Engineer: The target is pyrroloquinoline quinone biosynthesis protein PqqD: MQHETLNISSRARFRTVGSEGVVVQVERGEVMVVNGVGLRVLELVKESGSRNAIIQQLSSEYETGSANVTQQVDDYIEELYAWGILEQPETVPGE

The starting antibody Fv is: VH: EVQLQESGPGLVKPGGSLSLSCAASGFTFSDYLMSWVRQTPERGLEWVAYISRRGTPVYAPSTVKGRFTVSRDNAKNTLYLQMNSLTSEDTAVYYCAALRWVGDELSDYWGQGTLVTVSS VL: DIQMTQSPASLSASVGDRVTITCRASENIRDYLAWYQQKPGKSPKLLVYNADSLAEGVPSRFSGSGSGTDFSLTISSLQPEDFATYYCQHDYDIYWTFGSGTKLEIK

Here is the predicted structure of the unmutated complex.
Amino acid sequence: MQHETLNISSRARFRTVGSEGVVVQVERGEVMVVNGVGLRVLELVKESGSRNAIIQQLSSEYETGSANVTQQVDDYIEELYAWGILEQPETVPGE
Amino acid sequence: EVQLQESGPGLVKPGGSLSLSCAASGFTFSDYLMSWVRQTPERGLEWVAYISRRGTPVYAPSTVKGRFTVSRDNAKNTLYLQMNSLTSEDTAVYYCAALRWVGDELSDYWGQGTLVTVSS
Amino acid sequence: DIQMTQSPASLSASVGDRVTITCRASENIRDYLAWYQQKPGKSPKLLVYNADSLAEGVPSRFSGSGSGTDFSLTISSLQPEDFATYYCQHDYDIYWTFGSGTKLEIK
């Protein structure tokens, strides 16, 4: 199933540390170290929350291997869900 | 019934090294994010590091500068802090702490603290 | 780094008083703020998380409020056991920062 709407968990934190990204899911007690592309994906989730918009933006920014961008993003999204960094939105009136 | 017990109270000369451990009991250690927090009267509470359930550490950027290593052994229910190249600014009471969300509630446990003194 | 500024640094009050202490973050941290109580010779104890949620076993005279950059902890009717140092702490970032503390003393 495609995860078109993407939300960063309210229990997840991330930032740049040196040349890497560090992501913490405080509820699950998990820490993930990600590369620059991984951090960029998280920034784009925060900005738009749209899988298709992220793939389009990354395809324009990282033209190497563009035929694989969709699969690489989808694989990463699945990993982020497995680690609890992304969560399905709760049903909330007005949001 | 829950206990976190720091070990290794120590007096160390500048430039020296010291290892701290924190033994845990009364809870499922491997379910908790673990941390080290230190305290002086002048600086108050200062986070040093935490370590994920799987052993991935995060360090305070200005405090440790590659001198400290946090690790854990889930089989022994023990948290460790290796401190190298110590200076007088590292003199403090060191606490170990455990943190876990259960549903919408946050729970934490703290040890009683152990004094580390770095002095000539 | 996000800095936490607490005020006042110390405060004298009498049993039964209403006491409010404040904490200001250098950046918007939403509601990702905790308050800790520490009595002399003891380790810190969590009082409030997520700005306004009381930890288990914390008396209802304690309340937290605020969001964004400005937060407060209020004790509605001070009890003898409430004389302690209080610290705020954010977890909005992967780096955690405590405030400098507010020492609450008997007047």
């Amino acid at each position: 199933m495609q995860h078109e709407t993407l939300n960063i968990s309210s229990r997840a934190r991330f930032r740049t540390v040196g040349s890497e990204g560090v992501v913490v899911q405080v509820e699950r007690g998990e820490v993930m170290v990600v590369n620059g592309v991984g951090l960029r994906v998280l920034e784009l989730v925060k900005e738009s929350g749209s899988r298709n918009a992220i793939i389009q933006q990354l395809s324009s920014e990282y033209e190497t291997g563009s035929a694989n961008v969709t699969q690489q993003v989808d694989d990463y999204i699945e990993e982020l869900y497995a680690w609890g960094i992304l969560e399905q939105p709760e049903t909330v009136p007005g949001e | 019934e829950v206990q976190l017990q720091e070990s290794g109270p120590g007096l160390v000369k500048p430039g020296g090294s010291l290892s701290l451990s924190c033994a845990a009991s009364g809870f499922t250690f491997s379910d908790y994010l673990m941390s080290w927090v230190r305290q002086t009267p002048e600086r108050g509470l200062e986070w040093v590091a935490y370590i994920s359930r799987r052993g991935t550490p995060v360090y305070a950027p200005s405090t440790v500068k590659g001198r400290f290593t946090v690790s854990r052994d889930n089989a022994k229910n023990t948290l460790y802090l290796q401190m190298n190249s110590l200076t007088s600014e590292d003199t403090a009471v060191y606490y170990c702490a455990a943190l876990r969300w259960v549903g919408d509630e946050l729970s934490d446990y703290w040890g009683q603290g152990t004094l580390v003194t770095v002095s000539s | 780094d996000i800095q936490m500024t607490q005020s006042p640094a110390s405060l004298s009050a009498s049993v039964g008083d209403r006491v409010t202490i404040t904490c200001r973050a250098s950046e918007n941290i939403r509601d990702y703020l905790a308050w800790y109580q520490q009595k002399p010779g003891k380790s810190p104890k969590l009082l409030v998380y997520n700005a306004d949620s009381l930890a288990e076993g914390v008396p209802s005279r304690f309340s937290g409020s605020g969001s964004g950059t400005d937060f407060s902890l209020t004790i509605s009717s001070l009890q003898p056991e409430d004389f302690a140092t209080y610290y705020c702490q954010h977890d909005y970032d992967i780096y955690w920062t405590f405030g400098s503390g507010t020492k609450l003393e008997i007047k």

Every structure and binding outcome here is a computational prediction, not an assay result.

Evaluate L:Y32→N, L:I94→W and L:Y95→F, numbered sequentially along each chain: better binder, worse binder, or equivalent?

Analyst: A far worse binder, as predicted. With H: and L: marking the heavy and light chains and target residues unprefixed, L:Y32 in CDR-L1 originally hydrogen-bonds to the S10 backbone and rests against R13. In CDR-L3, L:I94 nestles among R13, F14, R15, V22 and V24, while L:Y95 leans on R15. The candidate has no reliable pose. Tryptophan may be too bulky there, but the substitutions can't be separated.

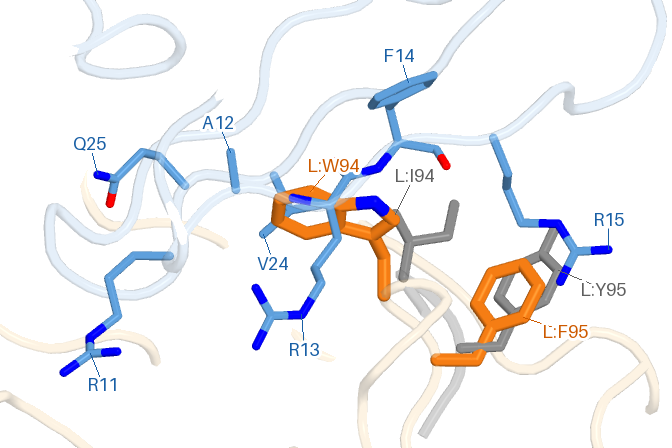
L:I94→W and L:Y95→F near R13, F14, R15 and V24, with old side chains gray, new ones orange and target residues blue. In every panel, a dashed line is a polar contact in that particular model; some don't hold up in repeat predictions, and the text doesn't count them.

Engineer: Explain what H:Y50→F, L:Y92→F and L:I94→P do to binding.

Analyst: They leave predicted binding about unchanged, so the start remains the running best. H:F50 in CDR-H2 keeps V24 and adds V31, and L:P94 keeps isoleucine's neighbours. L:F92 loses a backbone hydrogen bond to R13, while H:G103 and H:D104 in CDR-H3 engage R11. Gains and losses may cancel.

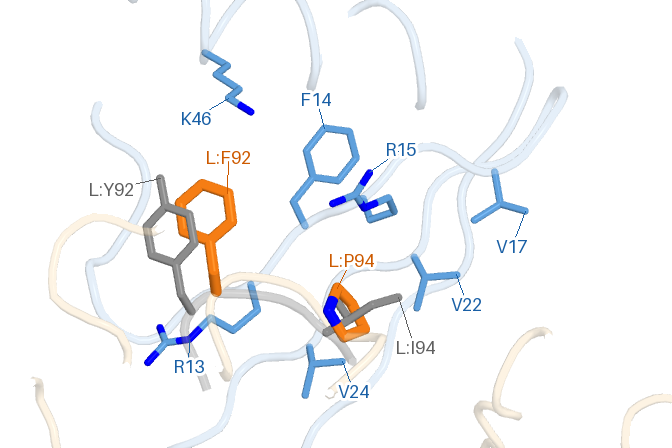
L:I94→P and L:Y92→F beside target R13, F14, R15, V22 and V24.

Engineer: Does the H:W101→F variant hold on to the target more tightly?

Analyst: Seemingly not; its modelled grip stays similar, and it isn't kept. Either ring at this CDR-H3 position lies against R11 and E27, suggesting that the smaller aromatic supplies enough surface.

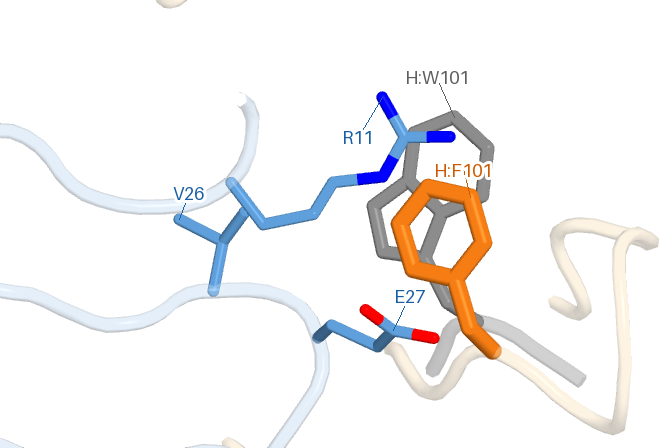
H:W101→F beside target R11, V26 and E27.

Engineer: Evaluate H:W101→Y, L:D91→Y and L:I94→L: better, worse, or equivalent?

Analyst: Far worse in the prediction, with no dependable placement. L:D91 in CDR-L3 forms a salt bridge with R13, which neutral tyrosine cannot replace. That is a plausible cause, though altered packing at H:101 or L:94 could contribute.

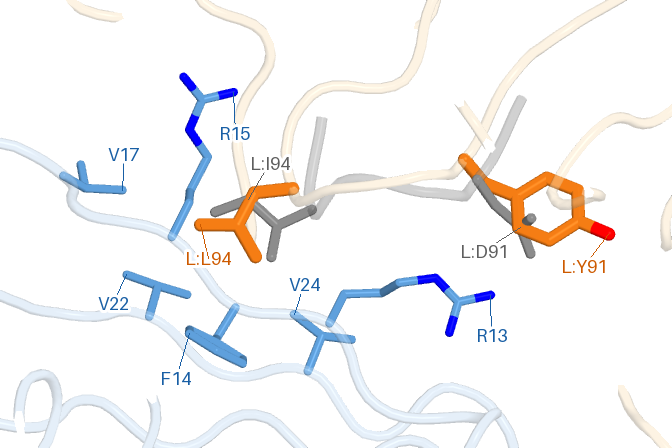
L:I94→L and L:D91→Y near target R13, F14, R15 and V24.

Engineer: What does H:R53→S do to binding?

Analyst: It greatly impairs predicted binding. H:R53 in CDR-H2 hydrogen-bonds to the R28 backbone, pairs backbone to backbone with G29 and forms a salt bridge with E30. With serine, no convincing complex emerges. This lone substitution suggests that arginine's reach, charge or both matter.

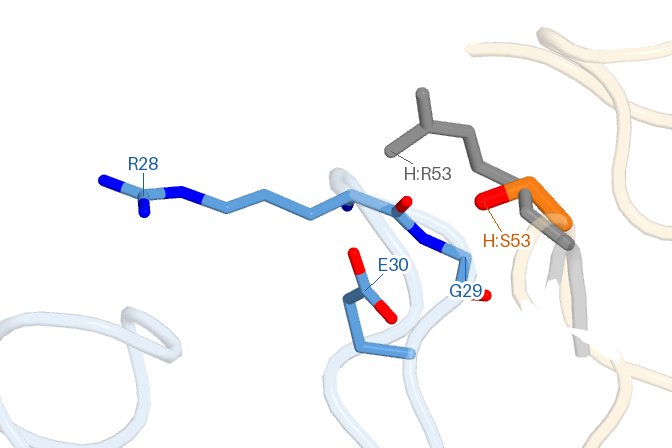
H:R53→S beside target R28, G29 and E30.

Engineer: Does the candidate with H:R54→I, L:D93→N and L:Y95→D hold on more tightly?

Analyst: Seemingly not; its computed grip loosens sharply, and its position is uncertain. In the running best, H:R54 pairs with E30 and touches W83, L:D93 pairs with R15, and L:Y95 rests on R15. Removing charged partners on both chains probably hurts, as might losing the ring.

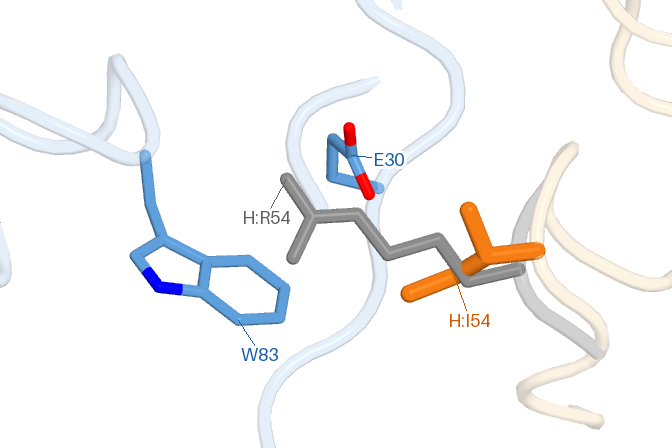
H:R54→I beside target E30 and W83.

Engineer: Evaluate H:L33→H, H:W101→R and L:Y95→D: better, worse, or equivalent?

Analyst: Predicted to be far worse, with no trustworthy contacts to inspect. H:L33 in CDR-H1 normally covers G29, H:W101 meets R11 and E27, and L:Y95 meets R15. Polar or charged replacements may spoil that packing, and the new arginine could repel R11.

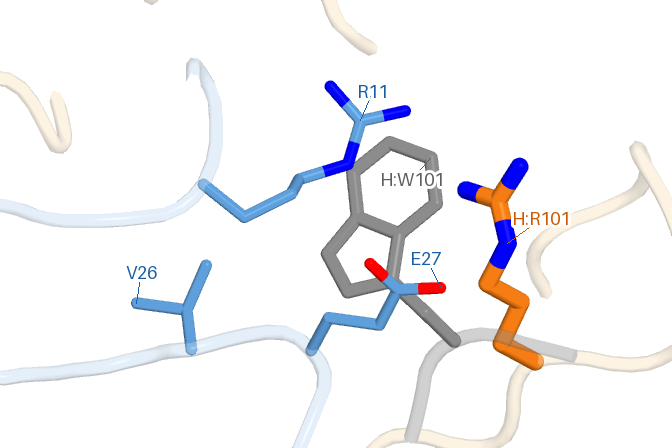
H:W101→R near target R11, V26 and E27.

Engineer: Explain what H:Y50→D, H:S52→D and L:Y95→F do to binding.

Analyst: They severely impair modelled binding and leave the pose unresolved. In CDR-H2, H:Y50 sits on V24 and H:S52 against E30 and V31. Aspartates would bring negative charge beside valines and a glutamate, which seems less tolerable than removing the hydroxyl from L:Y95 beside R15.

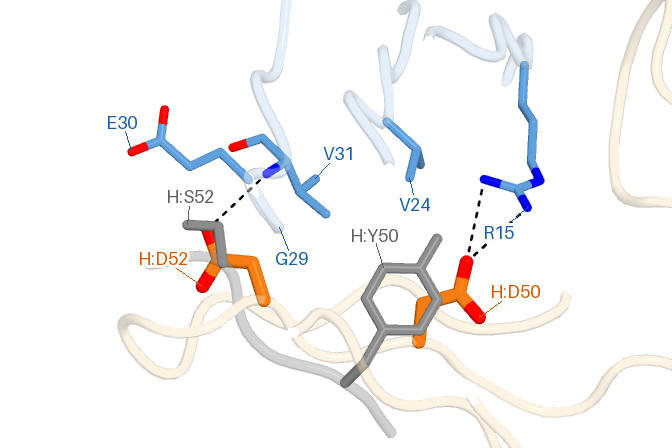
H:S52→D and H:Y50→D near target V24, E30 and V31.

Engineer: Do H:S52→D, H:T56→A and L:D93→K give a tighter hold?

Analyst: Seemingly not; the predicted hold is much looser, without a credible pose. Aspartate again lands near E30, alanine offers V31 less surface than H:T56 does, and lysine reverses the charge that pairs with R15. Repulsion is a reasonable suspect, though no substitution is isolated.

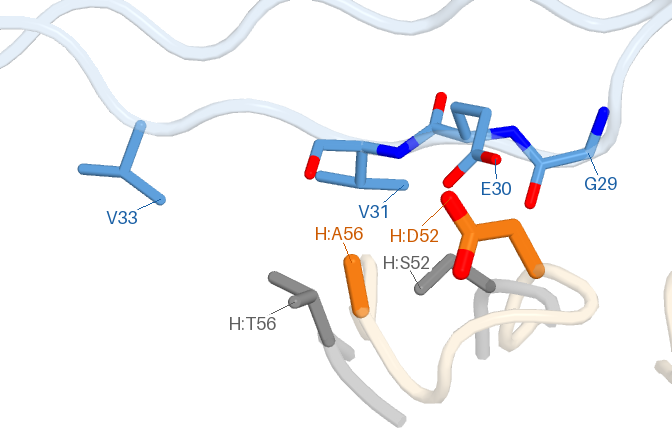
H:S52→D and H:T56→A near target E30, V31 and V33.

Engineer: Evaluate H:R53→E: better, worse, or equivalent?

Analyst: A far worse binder by prediction, and it cannot be placed reliably. An acid replaces the arginine that bridges to E30. Since neutral serine also fares badly, losing arginine's interactions may be enough, even without added repulsion.

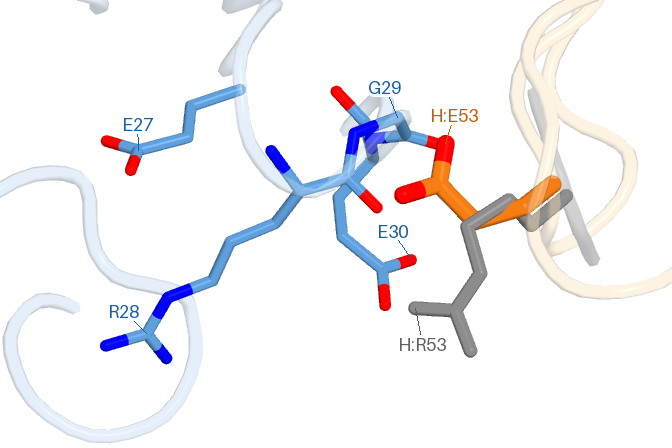
H:R53→E beside target E27, R28, G29 and E30.

Engineer: How do H:W101→F, L:I94→L and L:Y95→P affect binding?

Analyst: They strongly impair computed binding, and no clear pose results. H:F101 alone preserves the packing on R11 and E27, so suspicion falls on CDR-L3. Proline removes the ring against R15 and may bend the loop, while leucine may fit differently around F14 and V24.

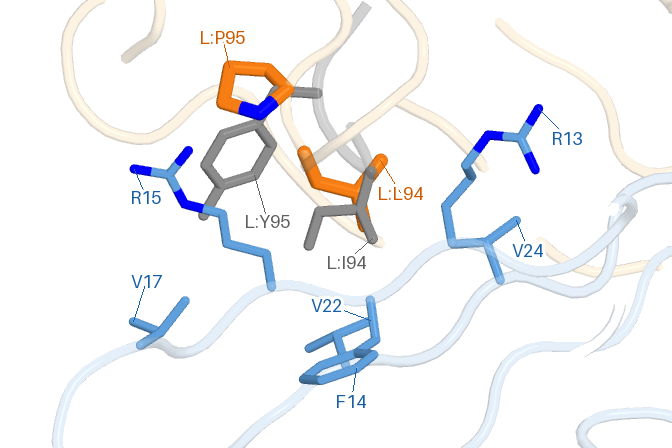
L:I94→L and L:Y95→P near target R13, F14, R15 and V24.

Engineer: Does the variant with H:Y50→F, H:T56→V and L:D91→E hold on more tightly?

Analyst: Seemingly yes; predicted binding improves, and this becomes the running best. H:F50 still meets V24 and H:V56 still meets V31, each without a hydroxyl, which may suit those nonpolar valines. L:E91 keeps the backbone hydrogen bond to R13 but loses the salt bridge.

Elsewhere, R11 gains a hydrogen bond from the H:G103 backbone and a salt bridge with H:D104, and H:R53 settles against E30. The hydrogen bonds from H:R53 to R28 and L:Y32 to S10 disappear, as does the H:R54 contact with W83. No single substitution can take the credit.

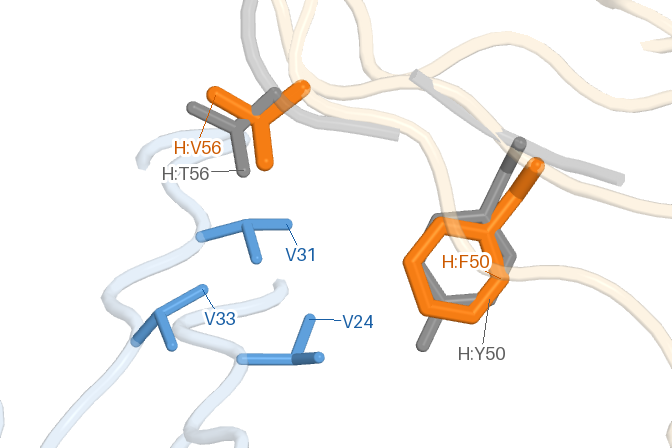
H:Y50→F and H:T56→V beside target V24, V31 and V33.

Engineer: Evaluate H:S52→D, H:V58→F and L:Y95→N on that background: better, worse, or equivalent?

Analyst: Far worse as modelled, with no well-defined complex. H:S52 adjoins E30, H:V58 touches V31, and L:Y95 lies along R15. Repulsion, crowding and a lost ring are all possible. Aspartate at H:52 keeps appearing in poor candidates, but always in company.

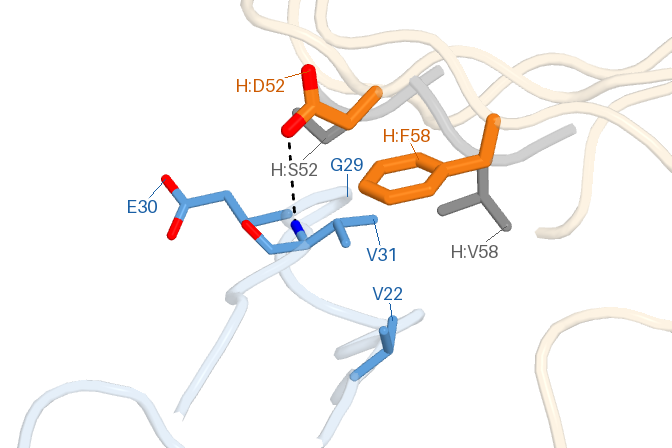
H:S52→D and H:V58→F near target V22, E30 and V31.

Engineer: Explain what L:E91→D does to binding.

Analyst: It enhances predicted binding and is carried forward alongside H:F50 and H:V56. Aspartate retains the backbone hydrogen bond and restores the salt bridge to R13, although packing of L:D93 on R15 and L:W96 on V26 is lost. The charge is the same, so the shorter side chain apparently positions its carboxylate better.

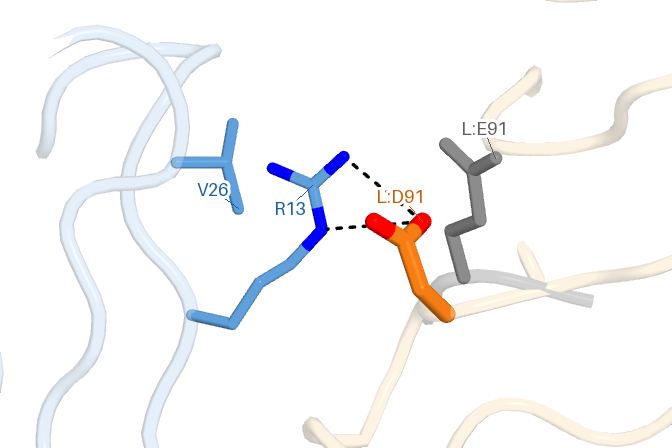
L:E91→D beside target R13 and V26.

Engineer: Does adding H:D31→N, L:Y92→M and L:I94→V tighten the hold?

Analyst: Seemingly yes; the computed hold is tighter, making this the running best. H:31 in CDR-H1 only grazes R28 before and after, and L:92 stays marginal, brushing R13 and F14 instead of R13 and K46. L:V94 gives up V22 but keeps R13, F14, R15 and V24.

Meanwhile, R15 gains a salt bridge with framework residue L:D1 and a hydrogen bond from the L:D93 backbone, and L:D91 closes against R13. The smaller valine may let the loop seat better, but its share isn't isolated.

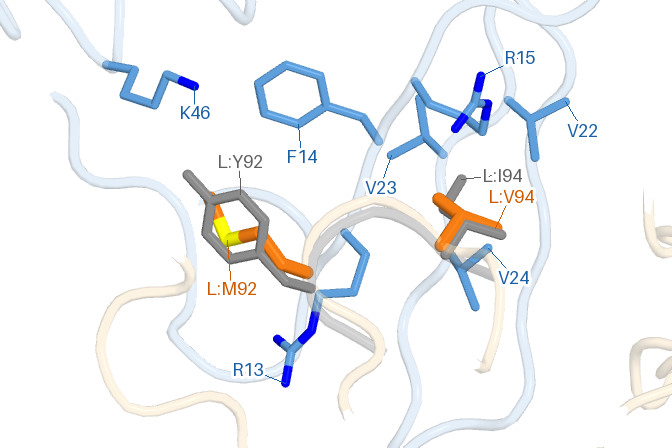
L:I94→V and L:Y92→M near target R13, F14, R15, V22 and V24.

Engineer: Evaluate H:R53→H, L:D93→W and L:V94→D: better, worse, or equivalent?

Analyst: Expected to bind far worse, with no reliable arrangement. Histidine is a shorter, mostly neutral partner for E30, tryptophan cannot form the salt bridge to R15, and aspartate puts charge where valine meets F14 and V24. Any of these could be costly.

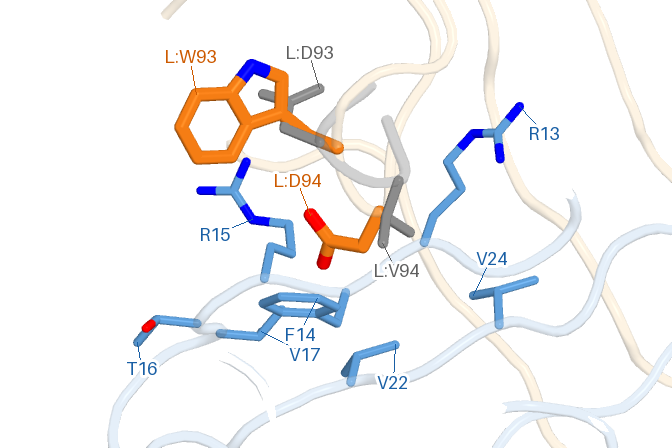
L:V94→D and L:D93→W near target R13, F14, R15 and V24.

Engineer: What does L:Y32→W do to binding?

Analyst: It leaves modelled binding essentially unchanged, so tyrosine stays. Tryptophan keeps the contact with R13 and also reaches S10. Either ring can lie against an arginine, and the extra surface apparently adds little.

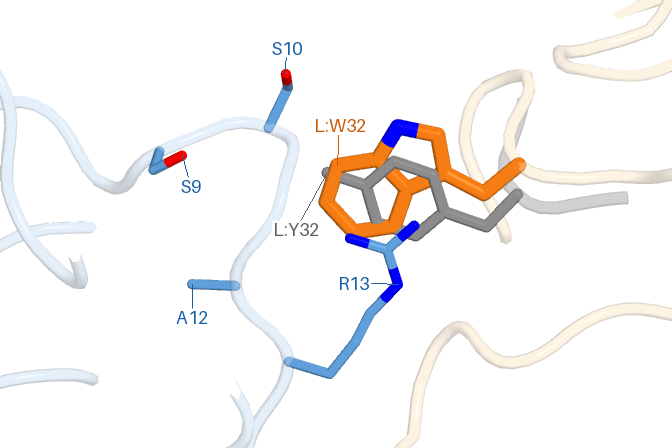
L:Y32→W beside target S9, S10, A12 and R13.

Engineer: Does the candidate with H:V58→Y, L:Y32→W and L:M92→Y hold on more tightly?

Analyst: Seemingly not; its predicted grip loosens greatly. H:Y58 meets V22 instead of V31, L:W32 stays on R13, and L:Y92 only skims R13. L:D91 and L:V94 lose their packing against R13, and L:D93 its backbone hydrogen bond to R15. New packing of H:F50 on V31, L:D93 on R15 and L:V94 on V22 doesn't compensate. Since L:W32 is tolerated alone, the new tyrosines may shift the fit, but the contacts don't fully explain so large a drop.

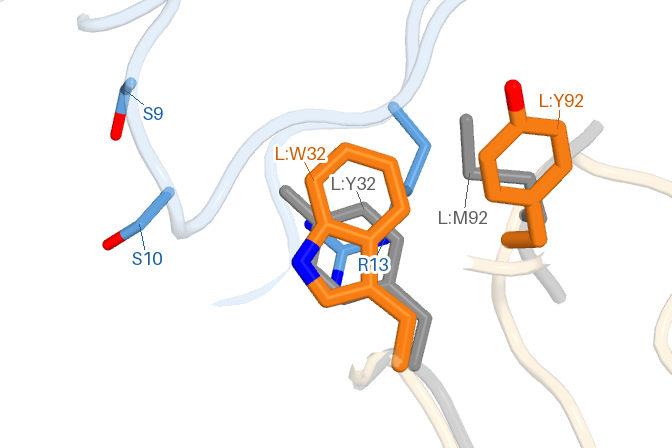
L:Y32→W and L:M92→Y near target S9, S10 and R13.

Engineer: Which design is best overall?

Analyst: The one carrying H:D31→N, H:Y50→F, H:T56→V, L:Y92→M and L:I94→V. It is predicted to bind far better than the start, with a confidently modelled interface.

Its sequence is: VH: EVQLQESGPGLVKPGGSLSLSCAASGFTFSNYLMSWVRQTPERGLEWVAFISRRGVPVYAPSTVKGRFTVSRDNAKNTLYLQMNSLTSEDTAVYYCAALRWVGDELSDYWGQGTLVTVSS VL: DIQMTQSPASLSASVGDRVTITCRASENIRDYLAWYQQKPGKSPKLLVYNADSLAEGVPSRFSGSGSGTDFSLTISSLQPEDFATYYCQHDMDVYWTFGSGTKLEIK

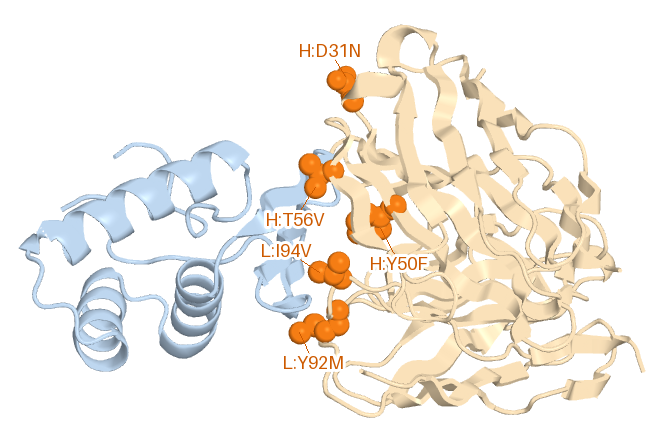
The whole final complex, with the target pale blue, the binder pale orange and side chains that differ from the start as orange spheres.

Engineer: What does this target want from a binder?

Analyst: The predictions favor matched charges around a compact nonpolar patch. Target E30 takes arginines at H:53 and H:54, with the direct evidence at H:53. The target's arginines take aspartates: L:D91 for R13, where glutamate does less well, L:D93 and L:D1 for R15, and H:D104 for R11.

Around F14, V24 and V31, the favored designs have phenylalanine at H:50 and valines at H:56, H:58 and L:94, though that evidence comes from grouped substitutions. Aromatic rings lie against the arginines, with tryptophan or phenylalanine at H:101, tyrosine or tryptophan at L:32, and tyrosine at L:95.

The predictions argue most clearly against replacing H:R53. More tentatively, they disfavor removing the acids facing R13 and R15, putting aspartate at H:52 or against the valine patch, replacing L:Y95, and fitting large rings into H:58 or L:94.